# Editing an antibody Fv against a Methylobacterium BON domain protein

The target is a BON domain-containing protein from an unclassified Methylobacterium, and the sequence may cover just one domain. The site is mostly β-strand, bordered by loops and part of a helix.

Target: MPDTLGSRMDALSERRPSAYRVLLLAKTGAVIGMVRISVQDDDEAIERAKAMVDGHAVELWDGLRFIELFRPVD

Starting Fv: VH: QVQLQQSGAELMKPGASVKISCKSTGYSLKYIAMEWIKQRPGHGLEWIGEINPYFNVINYNEKFKGKATFTADTSSNTAYMQLSSLTFEDSAVYYCARIGILGQSFGIAYWGQGTSVTVSS VL: DIVMTQSPSSLSASLGGRVTITCKASQDIGRLLGWYQHRPGKGPRLLIHYASSLQPGIPSRFSGGGSGRDYSFNISNLEPEDIATYYCLQDFYTDTFGGGTKLEIK

Modelled complex:
């Protein structure tokens, strides 16, 4: 993410509500599911998303901010 | 094509409970939540909450915690909302709905026909 | 909670005309906003998602825009079928509808 003029404004909004979503992916890469999760921060969101991996890869997003892709183990 | 078919109108007394059903046909989106929305006469639309039975995730609007309870029967593709301790303010049309996946965004693309609940003494 | 302030609450316009409806959010919602049509006797219908992206099958005379806290919705070339109540919905944090705008065509 590029540096923005809003770094001081981002500090003021550090506790703004987040829009965490876990996207479930088919093997083709198509999005086939979505769940909204209510958690406090990225670390908690990551733990929740990891726990949702069950045969399908999942992507964790916060609004339009991509956080991570989690793949199932063989 | 997704179709959501809701149970019929209910006439209820204050203090009672009512259970509204919503059956999905046309396709099964077991990985997508069922949304519930309230429309009070003379008022707008209000989100009650959602249930995603695959992930065992339920999200309630705080205003409806203790009022609404969501369940689902995945074998029949049917979701349920129970409203408890009914009062006058619970008289409304209730919609079930589902989110559509729209690229990087989402919107409530599929709507049931609505279920009218009337609470009167 | 995020408050959505929708304006106006009602309006009347002529066939073939143009109307504008606005929604203001109590905080930045990152364009995570949709516009919905609720015609009498029908269930609500999604018209626009992500502030400006038109749903498939929705005529291009419907449009939306905005960012941050300030969003607008426009209908041009008004037709009789456009008689409805219109709502914005934010889905950035939970879901919050605007108060609605009743559109009448004179």
């Amino acid at each position: 993410m590029p540096d923005t003029l809003g770094s001081r404004m981002d500090a003021l909004s550090e506790r703004r509500p987040s829009a965490y979503r876990v996207l479930l992916l088919a093997k083709t890469g198509a999005v086939i599911g979505m769940v909204r999760i209510s958690v406090q921060d990225d670390d908690e969101a990551i733990e929740r998303a990891k726990a949702m991996v069950d045969g399908h890869a999942v992507e964790l997003w916060d609004g339009l901010r991509f956080i991570e892709l989690f793949r199932p183990v063989d | 094509q997704v179709q959501l078919q809701q149970s019929g109108a209910e006439l209820m007394k204050p203090g009672a409970s009512v259970k509204i059903s919503c059956k999905s046909t046309g396709y099964s989106l077991k990985y997508i939540a069922m949304e519930w929305i309230k429309q009070r006469p003379g008022h707008g639309l209000e989100w009650i909450g959602e249930i995603n039975p695959y992930f065992n995730v339920i999200n309630y609007n705080e205003k409806f915690k203790g009022k609404a309870t969501f369940t689902a029967d995945t074998s029949s593709n049917t979701a349920y909302m129970q409203l408890s301790s009914l009062t006058f303010e619970d008289s409304a049309v209730y919609y079930c709905a589902r989110i559509g996946i729209l690229g990087q965004s989402f919107g409530i693309a599929y709507w049931g026909q609505g279920t009218s609940v009337t609470v009167s003494s | 909670d995020i408050v959505m302030t929708q304006s106006p609450s009602s309006l009347s316009a002529s066939l073939g005309g143009r109307v504008t409806i606005t929604c203001k959010a109590s905080q930045d919602i990152g364009r995570l906003l949709g516009w919905y049509q609720h015609r009498p006797g029908k269930g609500p219908r999604l018209l626009i998602h992500y502030a400006s992206s038109l749903q498939p099958g929705i005529p291009s005379r419907f449009s939306g825009g905005g960012s941050g806290r300030d969003y607008s919705f426009n209908i041009s070339n008004l037709e009789p079928e456009d008689i409805a109540t219109y709502y914005c919905l934010q889905d950035f944090y939970t879901d919050t509808f605007g108060g609605g705008t009743k559109l009448e065509i004179k």

All structures and binding effects here are computed, and none has been measured. Numbering runs sequentially along each chain, not by an antibody scheme. Binder residues are marked heavy or light, and unmarked residues belong to the target.

## The strands and R36

The first mutant pairs heavy I101S with heavy F106N. The isoleucine lies against V31, I32 and G33, and the phenylalanine against L23 and M34. Predicted affinity is essentially unchanged from the start, which remains the running best. Both polar replacements largely lose contact, but heavy L102 takes over the V31–G33 patch, which may compensate.

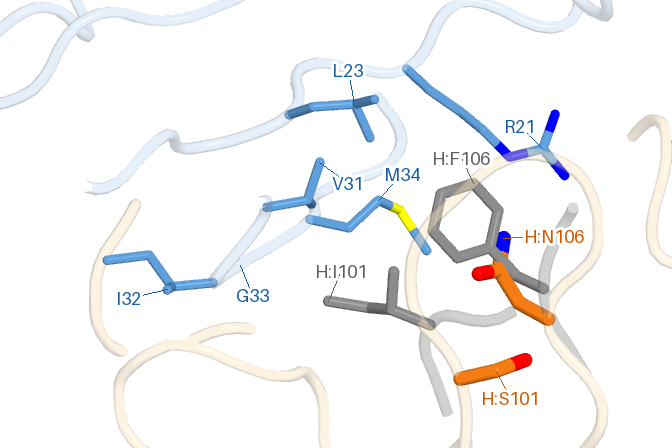
Heavy I101S and F106N near L23, V31 and M34, with old side chains gray, new ones orange and target residues blue. In every panel, a dashed line is a polar contact in that particular model; a bond that most other predictions lack is treated as absent in the text.

Next come heavy Y31L, E50Y and F106K. The tyrosine touches L24 and I32 and hydrogen-bonds backbone to backbone with M34, the glutamate pairs with R36, and the phenylalanine covers L23 and M34. Predicted affinity decreases sharply. No reliable pose emerges, so any explanation is tentative, but losing a salt bridge while putting charge on a greasy patch could be costly.

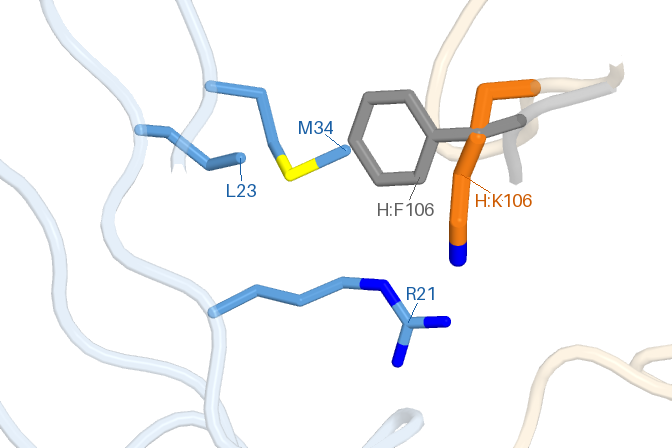
Heavy F106K laid onto the earlier design's pose, near R21, L23 and M34.

Heavy N52G, heavy F55M and light D95I replace, respectively, a hydrogen bond to the M34 backbone, a ring against L24, V35 and M52, and a salt bridge to R36. The combination is computed to be strongly unfavorable. Methionine keeps the ring's partners, while glycine loses contact and isoleucine only grazes R36. The lost polar interactions are plausible causes, even though light D91 now pairs with R36.

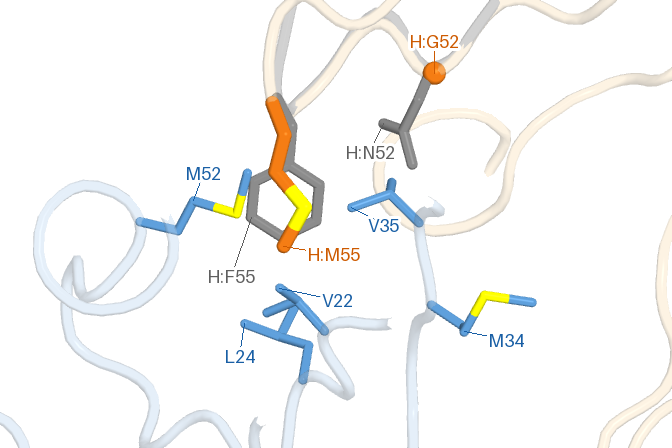
Heavy F55M and N52G near L24, M34, V35 and M52.

Heavy E50Q neutralizes a partner of R36, and light Y93V removes a ring resting on P17. Predicted affinity is lower. The valine's backbone bonds to R36, but glutamine hardly reaches it, and heavy E35 and heavy N59 also let go. This suggests that the network around the arginine is interdependent.

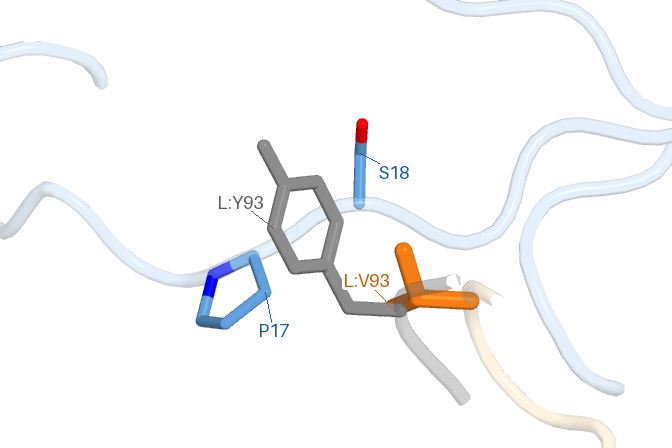
Light Y93V beside P17 and S18.

Heavy I32W and I101F enlarge two isoleucines, the first touching G33 and the second V31 through G33. This mutant is inferior by the score. Tryptophan adds contacts along I32–M34, but phenylalanine keeps only V31, heavy Y31 leaves I32 and heavy F55 leaves L24. The bulk may displace useful neighbors.

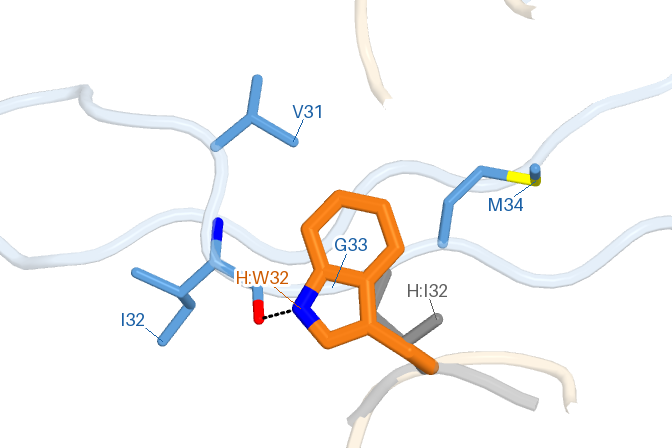
Heavy I32W against the strand from V31 to M34.

Heavy A33R replaces an alanine that just brushes M34, while light D95E lengthens an acid paired with R36. Predicted affinity falls steeply, and there is no dependable pose to inspect. A large cation near R36 could crowd or repel it, though the longer acid might also fit poorly.

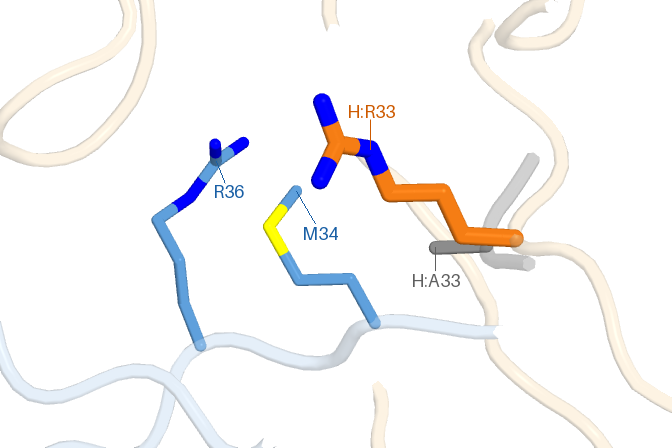
Heavy A33R near M34 and R36.

## Light CDR3 and the flanking loops

Heavy G107L changes a residue with no lasting target contact, and light Y93M replaces the ring on P17. Predicted affinity increases, and this becomes the running best, with both edits carried forward. Methionine settles on A19 and heavy Q104 reaches L64, while leucine stays off the target. A flexible side chain may suit this loop, or leucine may shape heavy CDR3.

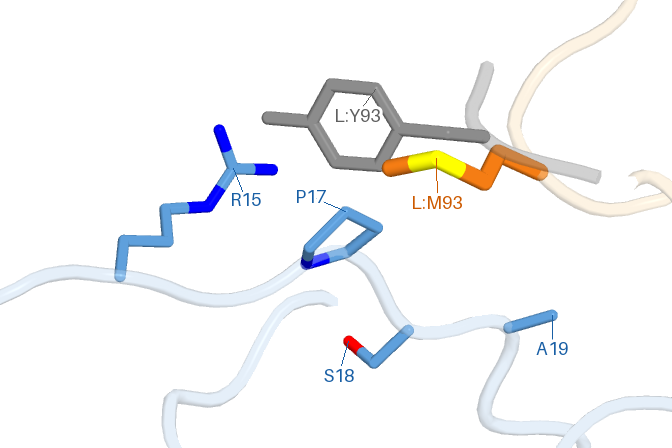
Light Y93M beside P17, S18 and A19.

On that background, heavy Q104M replaces the glutamine on L64, and light F92L a ring touching A19 and G63. The score puts this level with the running best, so neither is kept. Methionine shifts to W61, and leucine retains G63 while its backbone bonds to R21, apparently an even trade.

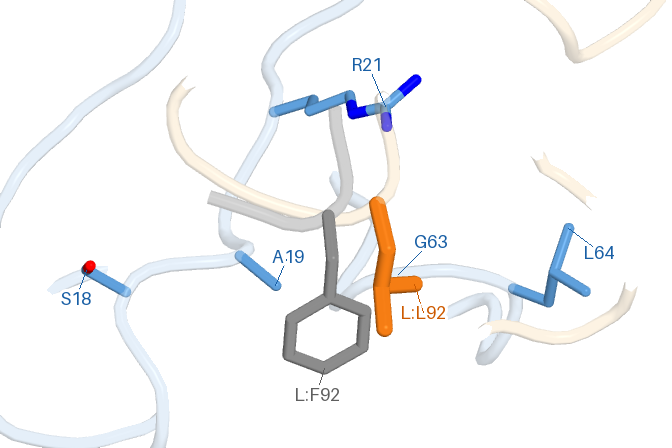
Light F92L near A19, R21 and G63.

Light F92G removes that same ring from A19 and G63, and light D95W replaces the acid paired with R36. The pair is computed to be unfavorable. Tryptophan lies against R36 but cannot balance its charge, and glycine makes only glancing contact. Heavy F106 also leaves M34 and light D91 loses its bond to R21, so the cost may be spread widely.

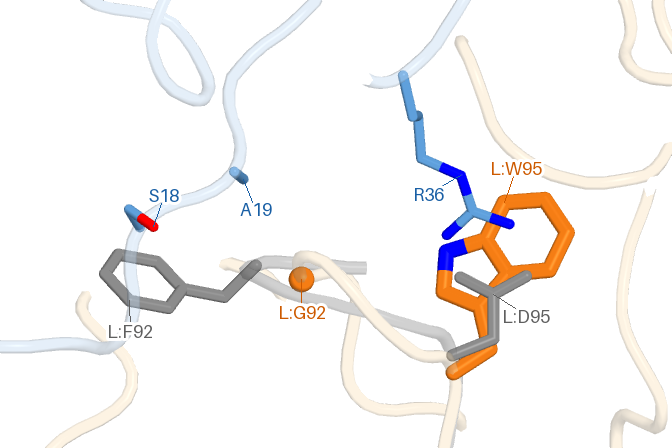
Light F92G and D95W near S18, A19 and R36, with the old binder laid onto the new pose.

## The heavy loops and the hydrophobic patch

Heavy A33G and G103R alter two positions without steady target contacts. The mutant is superior by the score and becomes the running best. Neither new residue engages the target, so direct contacts don't explain the result. Heavy F55 extends to V22 and V58 and heavy Y54 reaches H56, although heavy E35 releases R36. A small repositioning may seat CDR2 better.

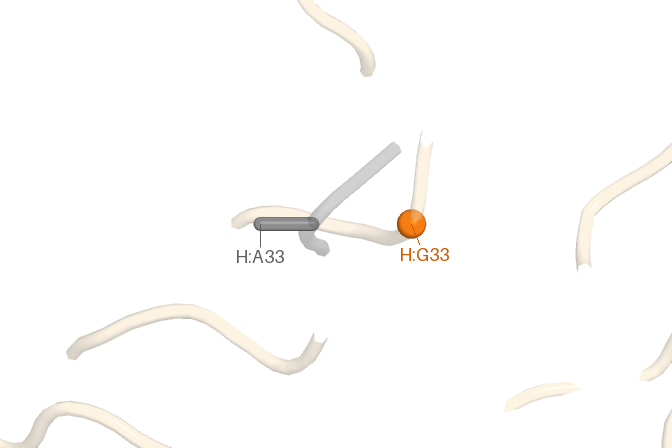
Heavy A33G, with no target residue close enough to draw.

Heavy F55A trims the ring now covering V22, L24, V35, M52 and V58, and heavy I99V shortens a side chain on M34. Predicted affinity is much lower. Alanine retains only M52, and valine scarcely meets M34. Uncovering the hydrophobic patch is the likelier cause, though the edits are not tested separately.

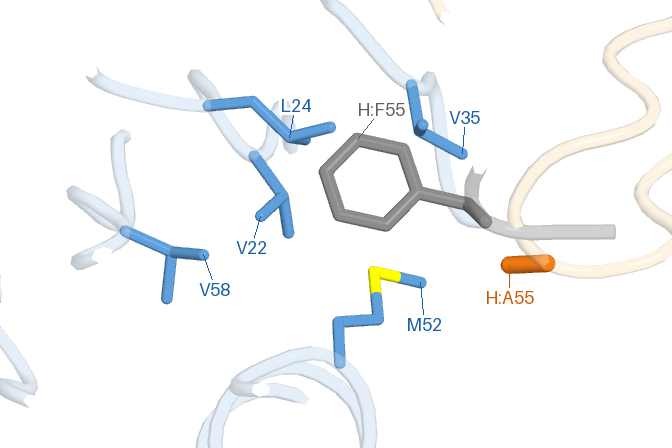
Heavy F55A facing V22, L24, V35, M52 and V58.

## The L64 rim and the M34 strand

Heavy Q104G and light L32F both change residues touching L64. Predicted affinity holds steady, and the running best stays. The phenylalanine spans R21, G63 and L64, and heavy R103 pairs with E59. These gains may be offset by glycine nearly leaving L64 and heavy N52 losing its bond to M34.

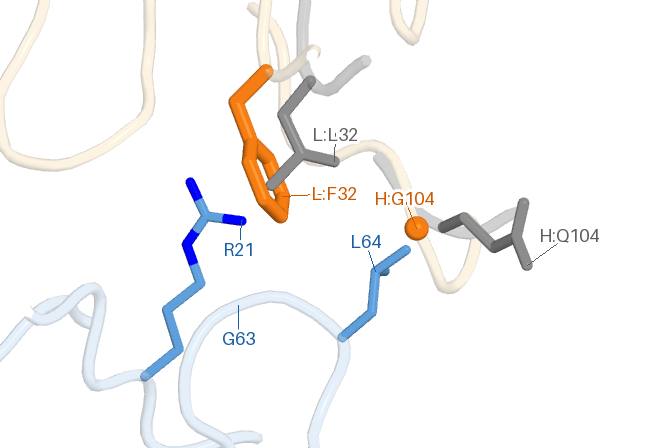
Light L32F and heavy Q104G around R21, G63 and L64.

Heavy I32V shortens the residue on G33, and heavy I99P replaces the one on M34. Together they are computed to be neutral and are not adopted. Valine forms a backbone hydrogen bond with target I32, and proline only skims M34. Heavy E35 regains R36 while light D91 loses a salt bridge to R21, which may even things out.

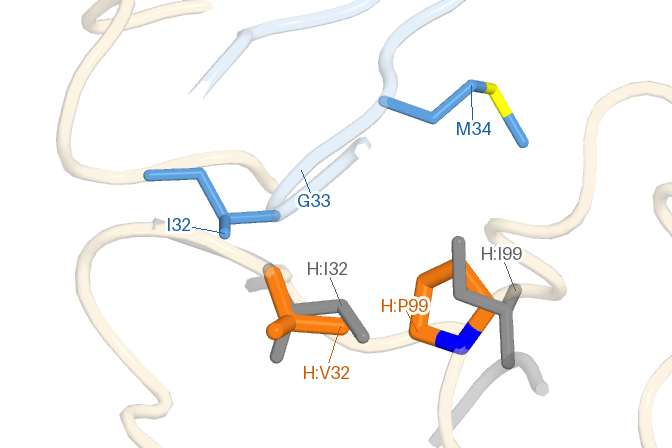
Heavy I32V and I99P near target I32, G33 and M34.

Another mutant combines heavy I32V and I99P, at the same G33 and M34 contacts, with heavy N56G, whose asparagine has no stable target contact. Predicted affinity again matches the running best, which stands. Glycine makes no contact either, and valine now only brushes the strand. Heavy position 56 seems to matter little.

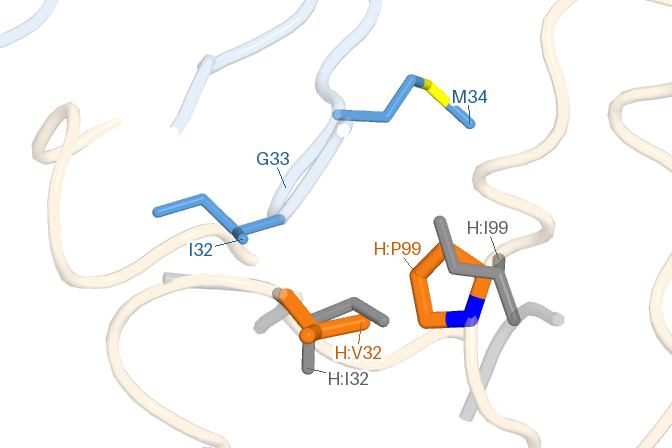
Heavy I32V and I99P along the target's I32–M34 stretch.

Heavy Q104M replaces the glutamine resting on L64, and light G30E adds a side chain where glycine grazes L64. The score shows no real difference, so neither is retained. Methionine keeps the contact and glutamate bonds to the L64 backbone. At a rim, such a bond may merely replace one to water.

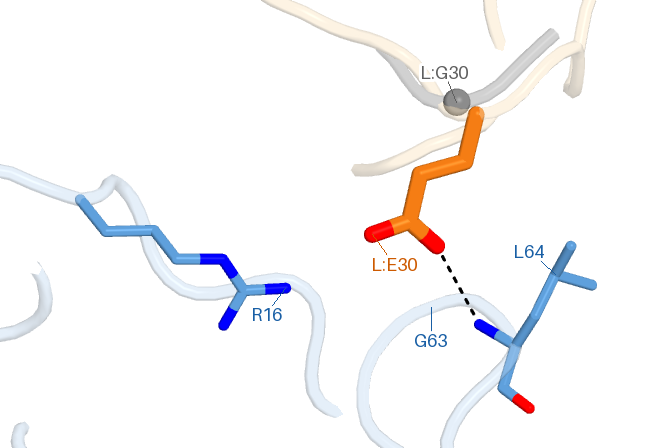
Light G30E near R16, G63 and L64.

Heavy I32V and I99P, replacing the contacts with G33 and M34, now join light T94P, where threonine barely meets R36. Predicted affinity is higher, and all three enter the running best. Neither proline makes substantial contact, but heavy E35 pairs with R36 and heavy R103 reaches G29 and V31. Since the heavy pair alone is neutral, light T94P appears to make the difference in this background, perhaps by stiffening light CDR3.

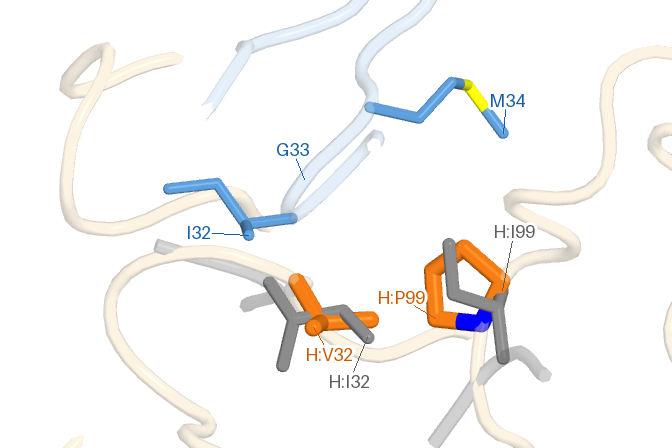
Heavy I32V and I99P beside target I32, G33 and M34.

## What the target asks of a binder

That last mutant is the best overall, with a confidently modelled interface and much higher predicted affinity than the start. It carries heavy I32V, A33G, I99P, G103R and G107L, plus light Y93M and T94P.

Final Fv: VH: QVQLQQSGAELMKPGASVKISCKSTGYSLKYVGMEWIKQRPGHGLEWIGEINPYFNVINYNEKFKGKATFTADTSSNTAYMQLSSLTFEDSAVYYCARPGILRQSFLIAYWGQGTSVTVSS VL: DIVMTQSPSSLSASLGGRVTITCKASQDIGRLLGWYQHRPGKGPRLLIHYASSLQPGIPSRFSGGGSGRDYSFNISNLEPEDIATYYCLQDFMPDTFGGGTKLEIK

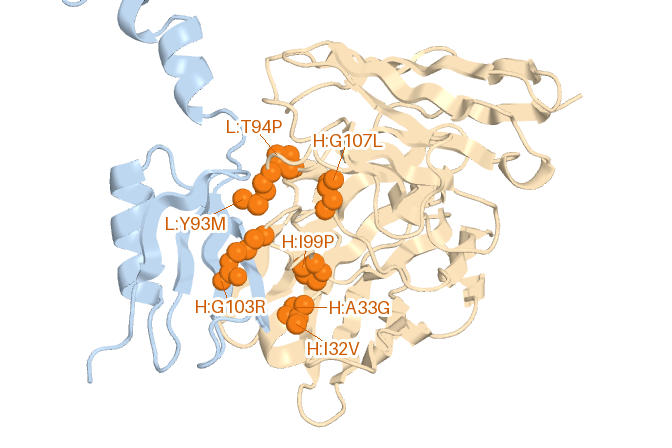
The final complex, with the target pale blue, the binder pale orange and side chains that differ from the start as orange spheres.

The predictions favor acids around R36, at heavy E35, heavy E50 and light D95, and a large hydrophobic side chain at heavy 55 over V22, L24, V35, M52 and V58. Heavy N52 and N59 supply polar groups to the target backbone, while heavy Y31 covers L24 and I32. At the edges, light D91 pairs with R21, heavy R103 with E59, and light M93 lies against R36 and S38.

Heavy 101, 104 and 106 tolerate some substitutions, and extra contacts around L64 bring no predicted gain. The improvements instead come with edits that make little direct contact and may adjust loop shape. Although the evidence comes from combined edits, the predictions argue against replacing heavy E50 or light D95, shrinking heavy F55 to alanine, or adding bulk at heavy 32 and 33.